The target is a DUF1161 domain-containing protein from Pseudomonadota: MTSILMALLIGSAGPAFAQDQLRETALQMQAGQQFAEKLIQNALPIGKTGDFQLALKEGKNWECLVRIKNGAGYGTTVTADAESPERACVKAVLALNKEKAL

The starting binder is an antibody Fv: VH: EVQLVESGGGLVQPGGSLRLSCVASGLSGILNANSWVRQAPGKGLEWVSAITEVLDETYYSDSVKGRFTISRDSSMNTLYLQMDSLRVEDTAVYFCARDQLRTDGDGDGLAILIVYWGQGTLVTVSS VL: QSVVTQPPSVSAAPGQKVTISCSGGSFNDDDTDVSWYQQLPGTAPKLLIYDNSNRPSGIPDRFSGSKSGTSATLDITGLQTGDEADYYCGTWDSSTESHVFGGGTKLTVL

Predicted structure:
Amino acid sequence: MTSILMALLIGSAGPAFAQDQLRETALQMQAGQQFAEKLIQNALPIGKTGDFQLALKEGKNWECLVRIKNGAGYGTTVTADAESPERACVKAVLALNKEKAL
Amino acid sequence: EVQLVESGGGLVQPGGSLRLSCVASGLSGILNANSWVRQAPGKGLEWVSAITEVLDETYYSDSVKGRFTISRDSSMNTLYLQMDSLRVEDTAVYFCARDQLRTDGDGDGLAILIVYWGQGTLVTVSS
Amino acid sequence: QSVVTQPPSVSAAPGQKVTISCSGGSFNDDDTDVSWYQQLPGTAPKLLIYDNSNRPSGIPDRFSGSKSGTSATLDITGLQTGDEADYYCGTWDSSTESHVFGGGTKLTVL
Repeated sequence: MTSILMALLIGSAGPAFAQDQLRETALQMQAGQQFAEKLIQNALPIGKTGDFQLALKEGKNWECLVRIKNGAGYGTTVTADAESPERACVKAVLALNKEKAL
Repeated sequence: EVQLVESGGGLVQPGGSLRLSCVASGLSGILNANSWVRQAPGKGLEWVSAITEVLDETYYSDSVKGRFTISRDSSMNTLYLQMDSLRVEDTAVYFCARDQLRTDGDGDGLAILIVYWGQGTLVTVSS
Repeated sequence: QSVVTQPPSVSAAPGQKVTISCSGGSFNDDDTDVSWYQQLPGTAPKLLIYDNSNRPSGIPDRFSGSKSGTSATLDITGLQTGDEADYYCGTWDSSTESHVFGGGTKLTVL
């Protein structure tokens, strides 16, 4: 499973506050990666596998990139943004599963 | 085949509480949600609340916020609606619904499409 | 908030066509996806149209939906007495994070 580069923002608070925010962001990234791994295993189109990348963007917005594996390369790729890694990845997978027939 | 069976409706006094249940069968996939929709006698449909499966996010109409609580028990395929501080205008048939989770048209948010409906359970709020 | 408007009733003879409109604040952009529901007398609603124009399996093609700008329409052709029902449009309103139904349209087949 693909790891995501974490981008951190330092506010007006002192070094101890910045270290607490870094730790909280790292925990959120780790939980998001575990969620995304399970999501990709269970929610891609039948017979497809893929991977993902998570990143924290400016403004505390999360981006999830999901791509379908195609042999040794990649096929369809989607990105989505949300206020959490979990929502971002759900949005990306929904876009990959576009138009579920009823 | 998706089947939804509601229960827990009945007669209750204003200010009282009821808990509705909906047992589901035939479900598939993980990118789904569930809704409650109500219909007062002789009136149209009013969406009440929804909960997403994979995110466990809850949504409420303004008419019920703070009084109603949606929840689910995935081990029993059961959806609940806890209704507190009931009012006469809450009198309605309450339908359980199975929804698909979707993105909105521009892809910026999440949306809910109501797909399958139960047959409803009647709640009457009267003195 | 935004009211979604449908005509309260429509009627036509068997074999004819009716058009039911749906419009309002929640339908104000091209990104809104509209669904339609049929509620036969004394029954639960049933999904008739989704994503503006798609029919679920089992819905005959004499039911069709479309959306243009601020309004959506449901067309029913070859009317049958069994089509007598209430019809609702619906959509998800992202700004309020809620589902909105139109007020409903009673179809009478004369």

Binder residues are marked VH or VL and numbered sequentially along each chain; unmarked residues belong to the target. All structures and binding effects described here come from prediction, not from laboratory measurement.

The site is mostly helical. In CDR-H1, VH I30 lies against N42 and A43, and VH L31 against A43 and L94. In CDR-H2, VH V54 meets F35, VH L55 covers F35, E86, R87 and V90, and VH E57 forms a salt bridge with R87. CDR-H3 runs across R87, K91 and L94. The loop residue L102 sits among VH Q100, VH V115, VL Y50, VL P56 and VL S57. Each mutant is built on, and compared with, the best design so far, the incumbent.

When VH G109E+L110I is introduced into the starting design, predicted binding improves. Both positions lie in CDR-H3. The leucine rests on R87 and K91, while isoleucine also reaches V90 and L94, although VH T103 lets go of K91. The new glutamate only grazes R87 and K91. Better nonpolar coverage of the helix and an acid near basic residues could both help, and we cannot divide the credit. This mutant becomes the incumbent.

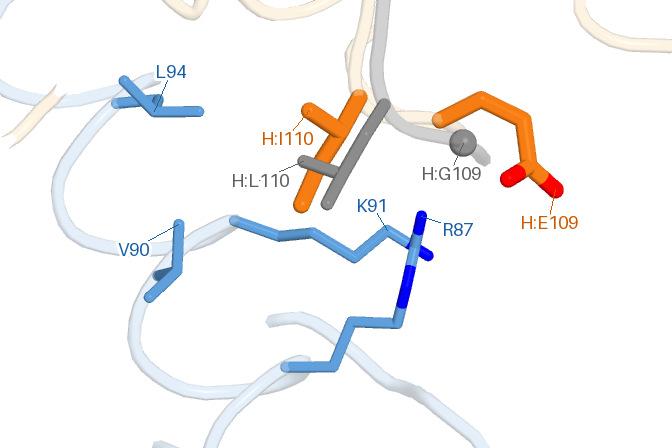
VH G109E+L110I beside R87, V90, K91 and L94, with old side chains gray, new ones orange and target residues blue. The close-ups each come from a single predicted structure, whose polar contacts are dashed; only those that persist from model to model count as bonds in the text.

If the incumbent takes on VH V54I+I110L, its engagement with the target will likely be impaired. VH I54 meets F35 just as valine does. Restoring leucine at VH 110 gives up V90 and L94, and VH L101 also loses L94. This suggests that isoleucine's shape suits the helix, though the other edit may contribute. Neither is kept.

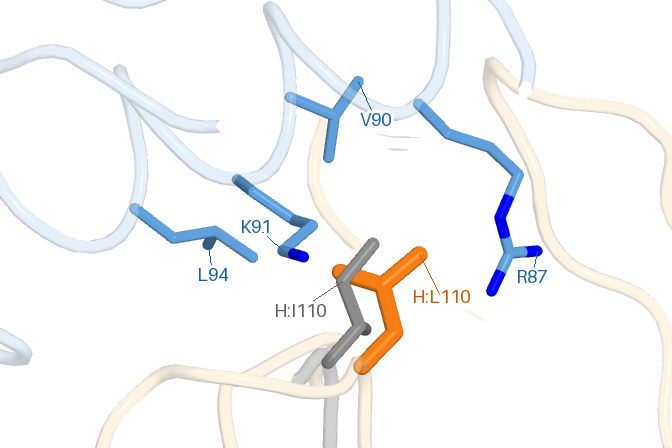
VH I110L with R87, V90, K91 and L94.

In comparison to the incumbent, the binder carrying VH L55F+E109Y shows a loss of predicted affinity. Phenylalanine covers E86, R87 and V90, as leucine already does, and tyrosine removes a negative charge while only brushing K91. VH L31 gains L39 and V90, and VH R102 hydrogen-bonds to the K98 backbone, but VH I110 loses V90 and VH V115 loses L102. The larger side chains may disturb the fit, and the incumbent stands.

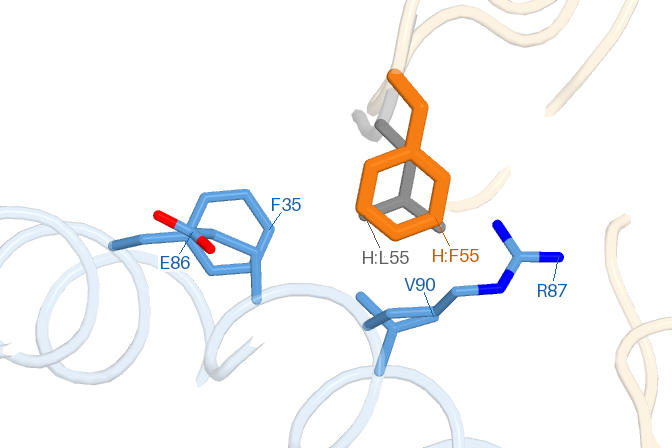
VH L55F with F35, E86, R87 and V90.

The model suggests that VH I30F+E57R, when placed in the incumbent, is strongly unfavorable to binding. The binder shifts on the target. VH F30 leaves N42 and A43 for P45, L96, N97 and K100, with a backbone hydrogen bond to N97. VH R57 finds no stable partner, as we might expect when a positive charge replaces the acid facing R87. VH L31 also comes off L94. Both edits are discarded.

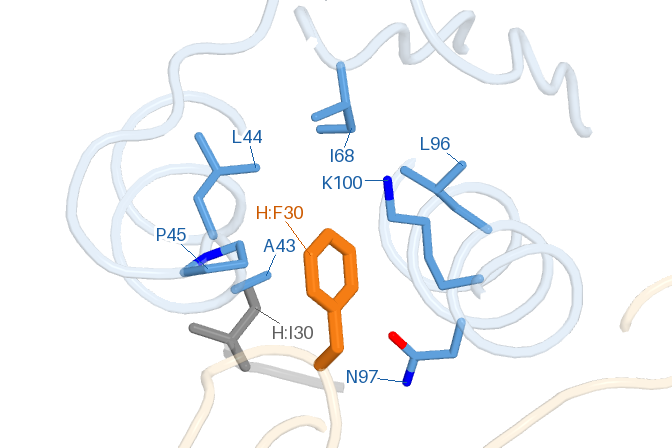
VH I30F with target residues including A43, P45, L96, N97 and K100, the old binder superimposed on the new pose.

If VH L101A+I110V is engineered into the incumbent, the target is predicted to find it a much looser partner. Both edits shorten nonpolar CDR-H3 side chains. Alanine trades leucine's contact with L94 for a backbone hydrogen bond to N97. Valine retains L94 but loses R87, V90 and K91. New contacts around N97 and K98 apparently cannot replace this coverage, and the incumbent stays.

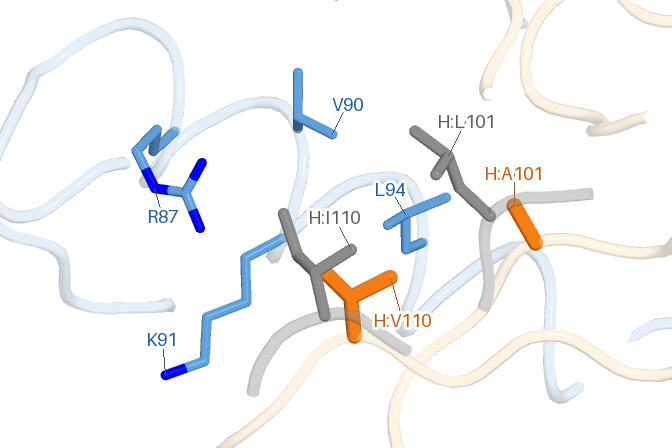
VH L101A+I110V with R87, V90, K91 and L94.

When VH L55Y+E57D is introduced into the incumbent, predicted binding declines sharply. Locally, little looks amiss: tyrosine keeps leucine's neighbors and adds hydrogen bonds to the backbone of E86 and R87, while aspartate preserves the salt bridge. Elsewhere, however, VH I110 loses V90 and L94, and VH I30 loses N42. A bulkier ring and a shorter acid may satisfy their own partners at the expense of the wider fit. We drop both.

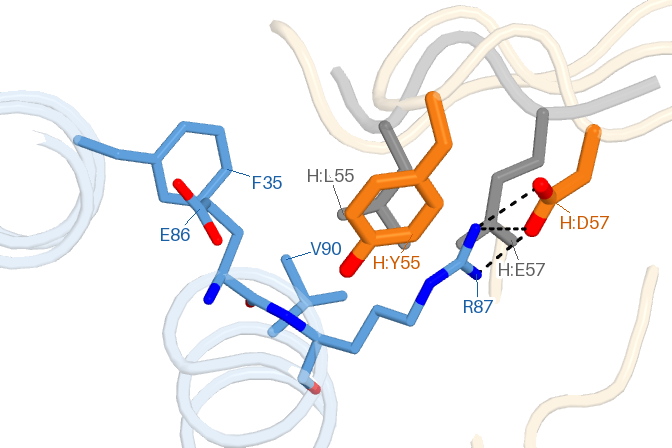
VH L55Y+E57D with F35, E86, R87 and V90.

If the incumbent takes on VH L113Y+V115G, its engagement will likely be severely impaired. In the incumbent, VH V115 sits against L102 and VH L113 just brushes it; neither replacement holds any target residue. VL Y50 loses its hydrogen bond to the L102 backbone, and VH I110 slips from V90 and L94. Glycine has no side chain to enclose a leucine, which plausibly weakens this end of the interface. The incumbent is retained.

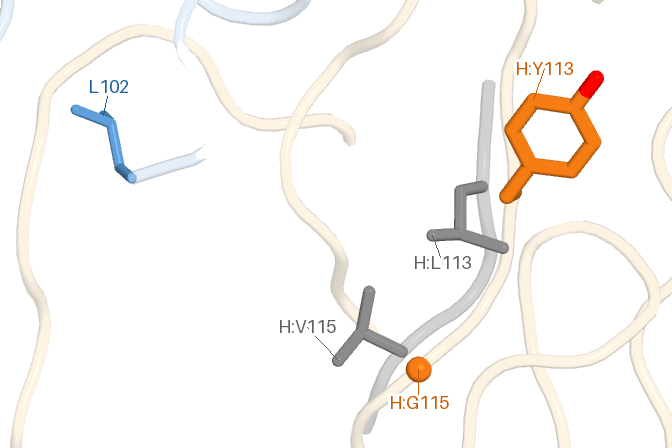
VH L113Y+V115G with L102.

In comparison to the incumbent, the binder carrying VH L31I+L101G shows a large loss of predicted affinity. Isoleucine keeps L94, exchanges A43 for L39 and V93, and makes a backbone hydrogen bond to N97. Glycine also bonds to N97 but gives up L94. VL D33 gains a salt bridge with K98, while VH I110 loses V90. As with alanine at VH 101, added polar contacts do not seem to repay the missing leucine. Neither edit goes forward.

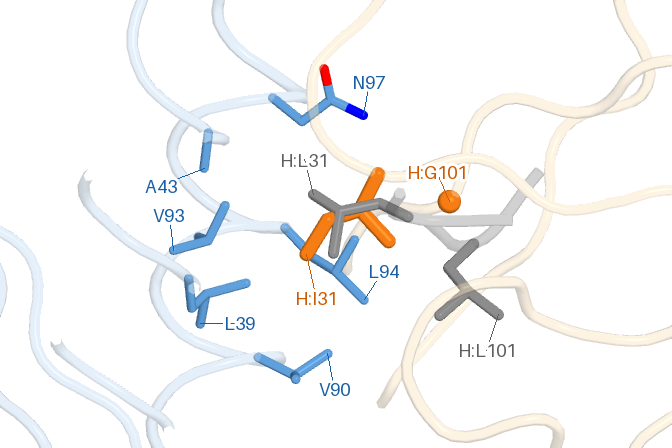
VH L31I+L101G with L39, A43, V90, V93, L94 and N97.

It seems from the prediction that VH E57A + VL Y50Q, when placed in the incumbent, is highly unfavorable to binding. The model cannot place this binder reliably, so we can reason only from what is removed. Alanine cannot pair with R87, and glutamine lacks the ring with which the framework tyrosine cradles L102 while bonding to its backbone. Either loss could be responsible, and the incumbent holds.

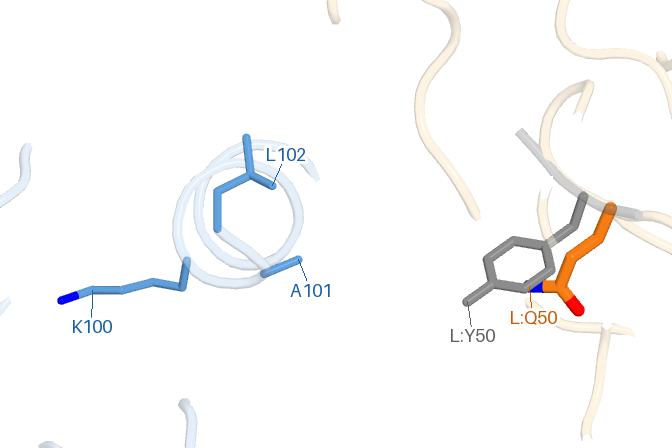
VL Y50Q with K100, A101 and L102.

If VH L101V+D108T is engineered into the incumbent, the target is expected to find it a far looser partner. Threonine preserves the backbone hydrogen bond from VH 108 to K91, but valine scarcely reaches L94. VH I110 loses V90, and CDR-H1 moves off N42 and A43, with VH I30 meeting N97 instead. Valine is probably too short here, although threonine may share the blame. Both are set aside.

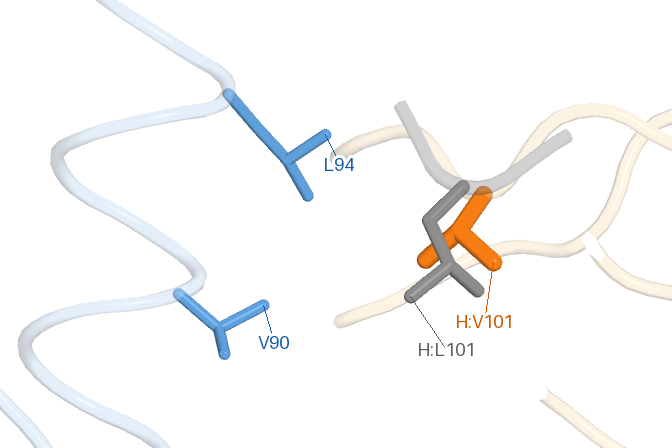
VH L101V with V90 and L94.

When VH Q100E+T103L is introduced into the incumbent, predicted binding improves. The glutamine only skims K100 and L102, whereas glutamate forms a salt bridge with K100. Threonine contacts just L94, whereas leucine spreads over K91, L94 and A95. Both CDR-H3 edits make chemical sense, one answering a charge and the other covering nonpolar surface, including a lysine's hydrocarbon stem. Their separate shares are unknown, and together they define the new incumbent.

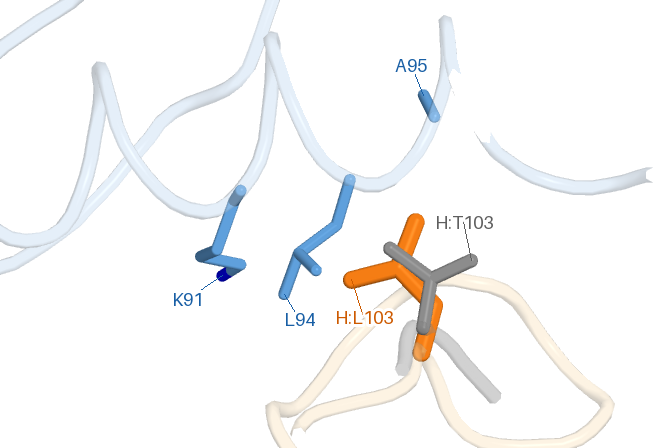
VH T103L with K91, L94 and A95.

If this incumbent takes on VH L55F+I110V, its engagement will likely be greatly impaired. Phenylalanine again reproduces leucine's contacts, here F35, E86, R87 and V90. Valine keeps L94 but falls away from V90 and K91, and VH L31 picking up V93 does not appear to compensate. The repeated shortfall of valine suggests that VH 110 needs isoleucine's extra carbon. We keep neither edit.

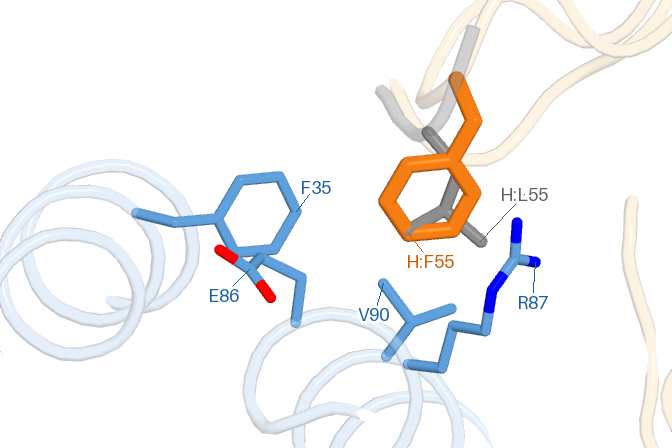
VH L55F with F35, E86, R87 and V90.

In comparison to the incumbent, the binder carrying VH D56N+D108S shows essentially no change in predicted affinity. VH 56, in CDR-H2, has no lasting target contact as either residue. Serine maintains the hydrogen bond to K91, as threonine does, presumably because a backbone bond needs no particular side chain. VH L55 loses F35 without evident cost. With nothing gained, the incumbent remains.

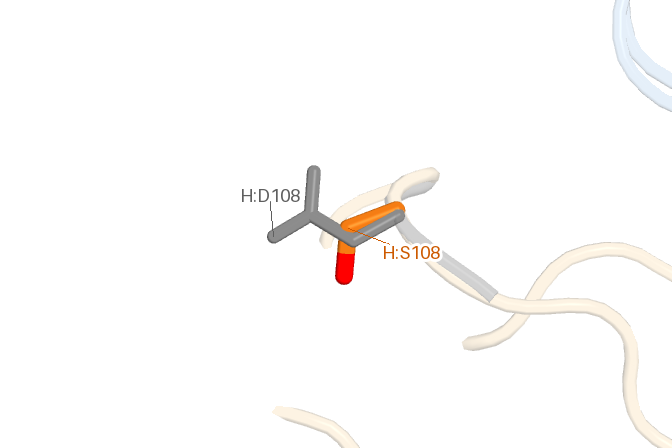
VH D108S, with no target residue near enough to be drawn.

The model suggests that VH E57Q+L101F, when placed in the incumbent, is very unfavorable to binding. No dependable arrangement of the complex emerges, so there are no new contacts to read. Glutamine has glutamate's length but lacks the charge for a salt bridge with R87, and phenylalanine may be too bulky for leucine's place against L94. Both are rejected.

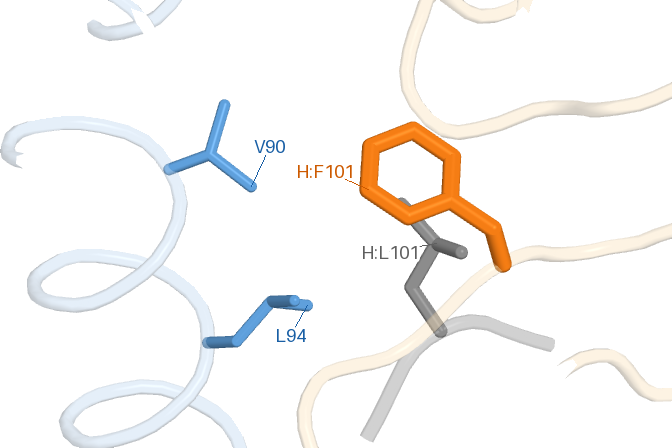
VH L101F with V90 and L94.

If VH V54L+R102G is engineered into the incumbent, the target is predicted to find it a looser partner. Leucine keeps valine's contact with F35, and glycine gives up the arginine's glancing contacts with K98 and K100. VH E109 gains a salt bridge with R87 and VH G105 a backbone bond to K98, but VH L31 loses A43, VH L55 loses F35 and VH V115 loses L102. With such mixed changes, the contacts offer no clear cause. The incumbent is unchanged.

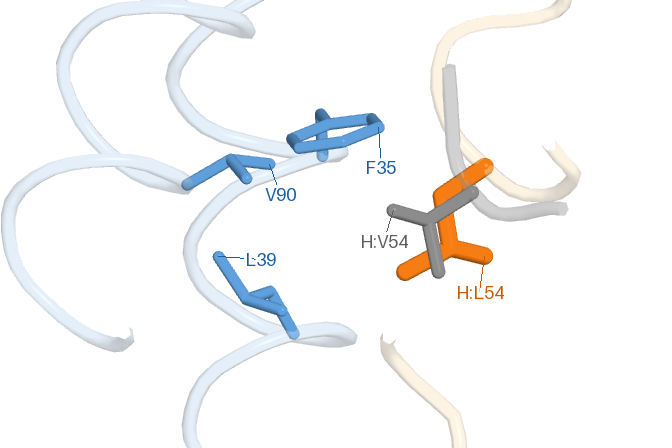
VH V54L with F35, L39 and V90.

When VH L31I+R102P is introduced into the incumbent, predicted binding declines steeply. The model settles on no trustworthy placement. Isoleucine alters the shape that fits against A43 and L94, and proline replaces a lightly engaged arginine. Proline's rigid backbone could distort CDR-H3 between VH L101 and VH L103, but that is conjecture. Neither edit is adopted.

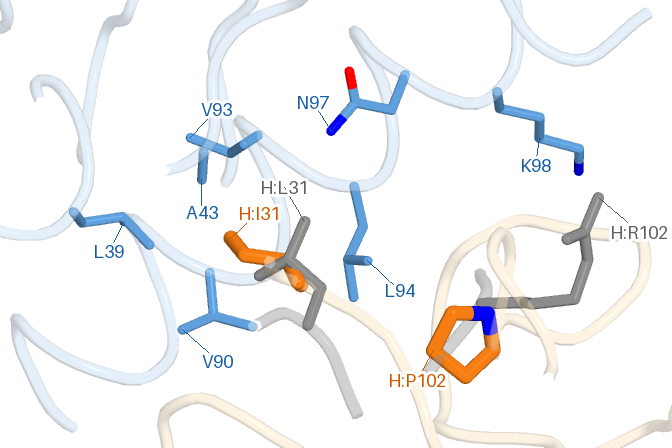
VH L31I+R102P with L39, A43, V90, V93, L94, N97 and K98.

The best design overall carries VH Q100E+T103L+G109E+L110I, all in CDR-H3. It is predicted to bind far better than the start, and its interface is modelled with confidence.

Its sequence is: VH: EVQLVESGGGLVQPGGSLRLSCVASGLSGILNANSWVRQAPGKGLEWVSAITEVLDETYYSDSVKGRFTISRDSSMNTLYLQMDSLRVEDTAVYFCARDELRLDGDGDEIAILIVYWGQGTLVTVSS VL: QSVVTQPPSVSAAPGQKVTISCSGGSFNDDDTDVSWYQQLPGTAPKLLIYDNSNRPSGIPDRFSGSKSGTSATLDITGLQTGDEADYYCGTWDSSTESHVFGGGTKLTVL

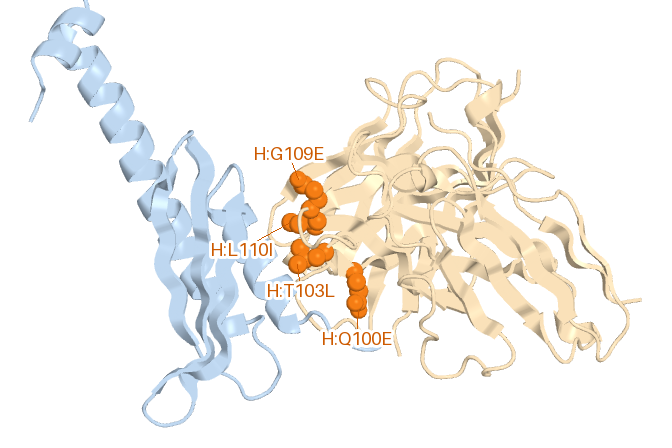
The final complex, with the target pale blue, the binder pale orange and the side chains that differ from the start shown as orange spheres.

What does this target want? Because edits come in pairs, the preferences at single positions are inferences. The predictions favor closely fitted aliphatic side chains over the helix bearing V90, K91, L94 and A95: leucine at VH 31, 101 and 103, and isoleucine at VH 110. Alongside these, they favor VH I30 against N42 and A43, VH V54 against F35, and VH L55 spanning F35 to V90. Glutamates at VH 57 and VH 100 answer R87 and K100, with another at VH 109 near the helix's basic residues. L102 is best left enclosed by VH V115 and VL Y50, P56 and S57. VH 56 and VH 108 appear more permissive, accepting asparagine and serine together.

The predictions disfavor shrinking VH 101, 110 or 115, enlarging VH 54, placing aromatic rings at VH 30, 55 or 101, and replacing VH L31, VH E57, VH R102 or VL Y50 with any of the residues tried. Above all, they argue against accepting new polar contacts at the price of nonpolar coverage of V90 and L94.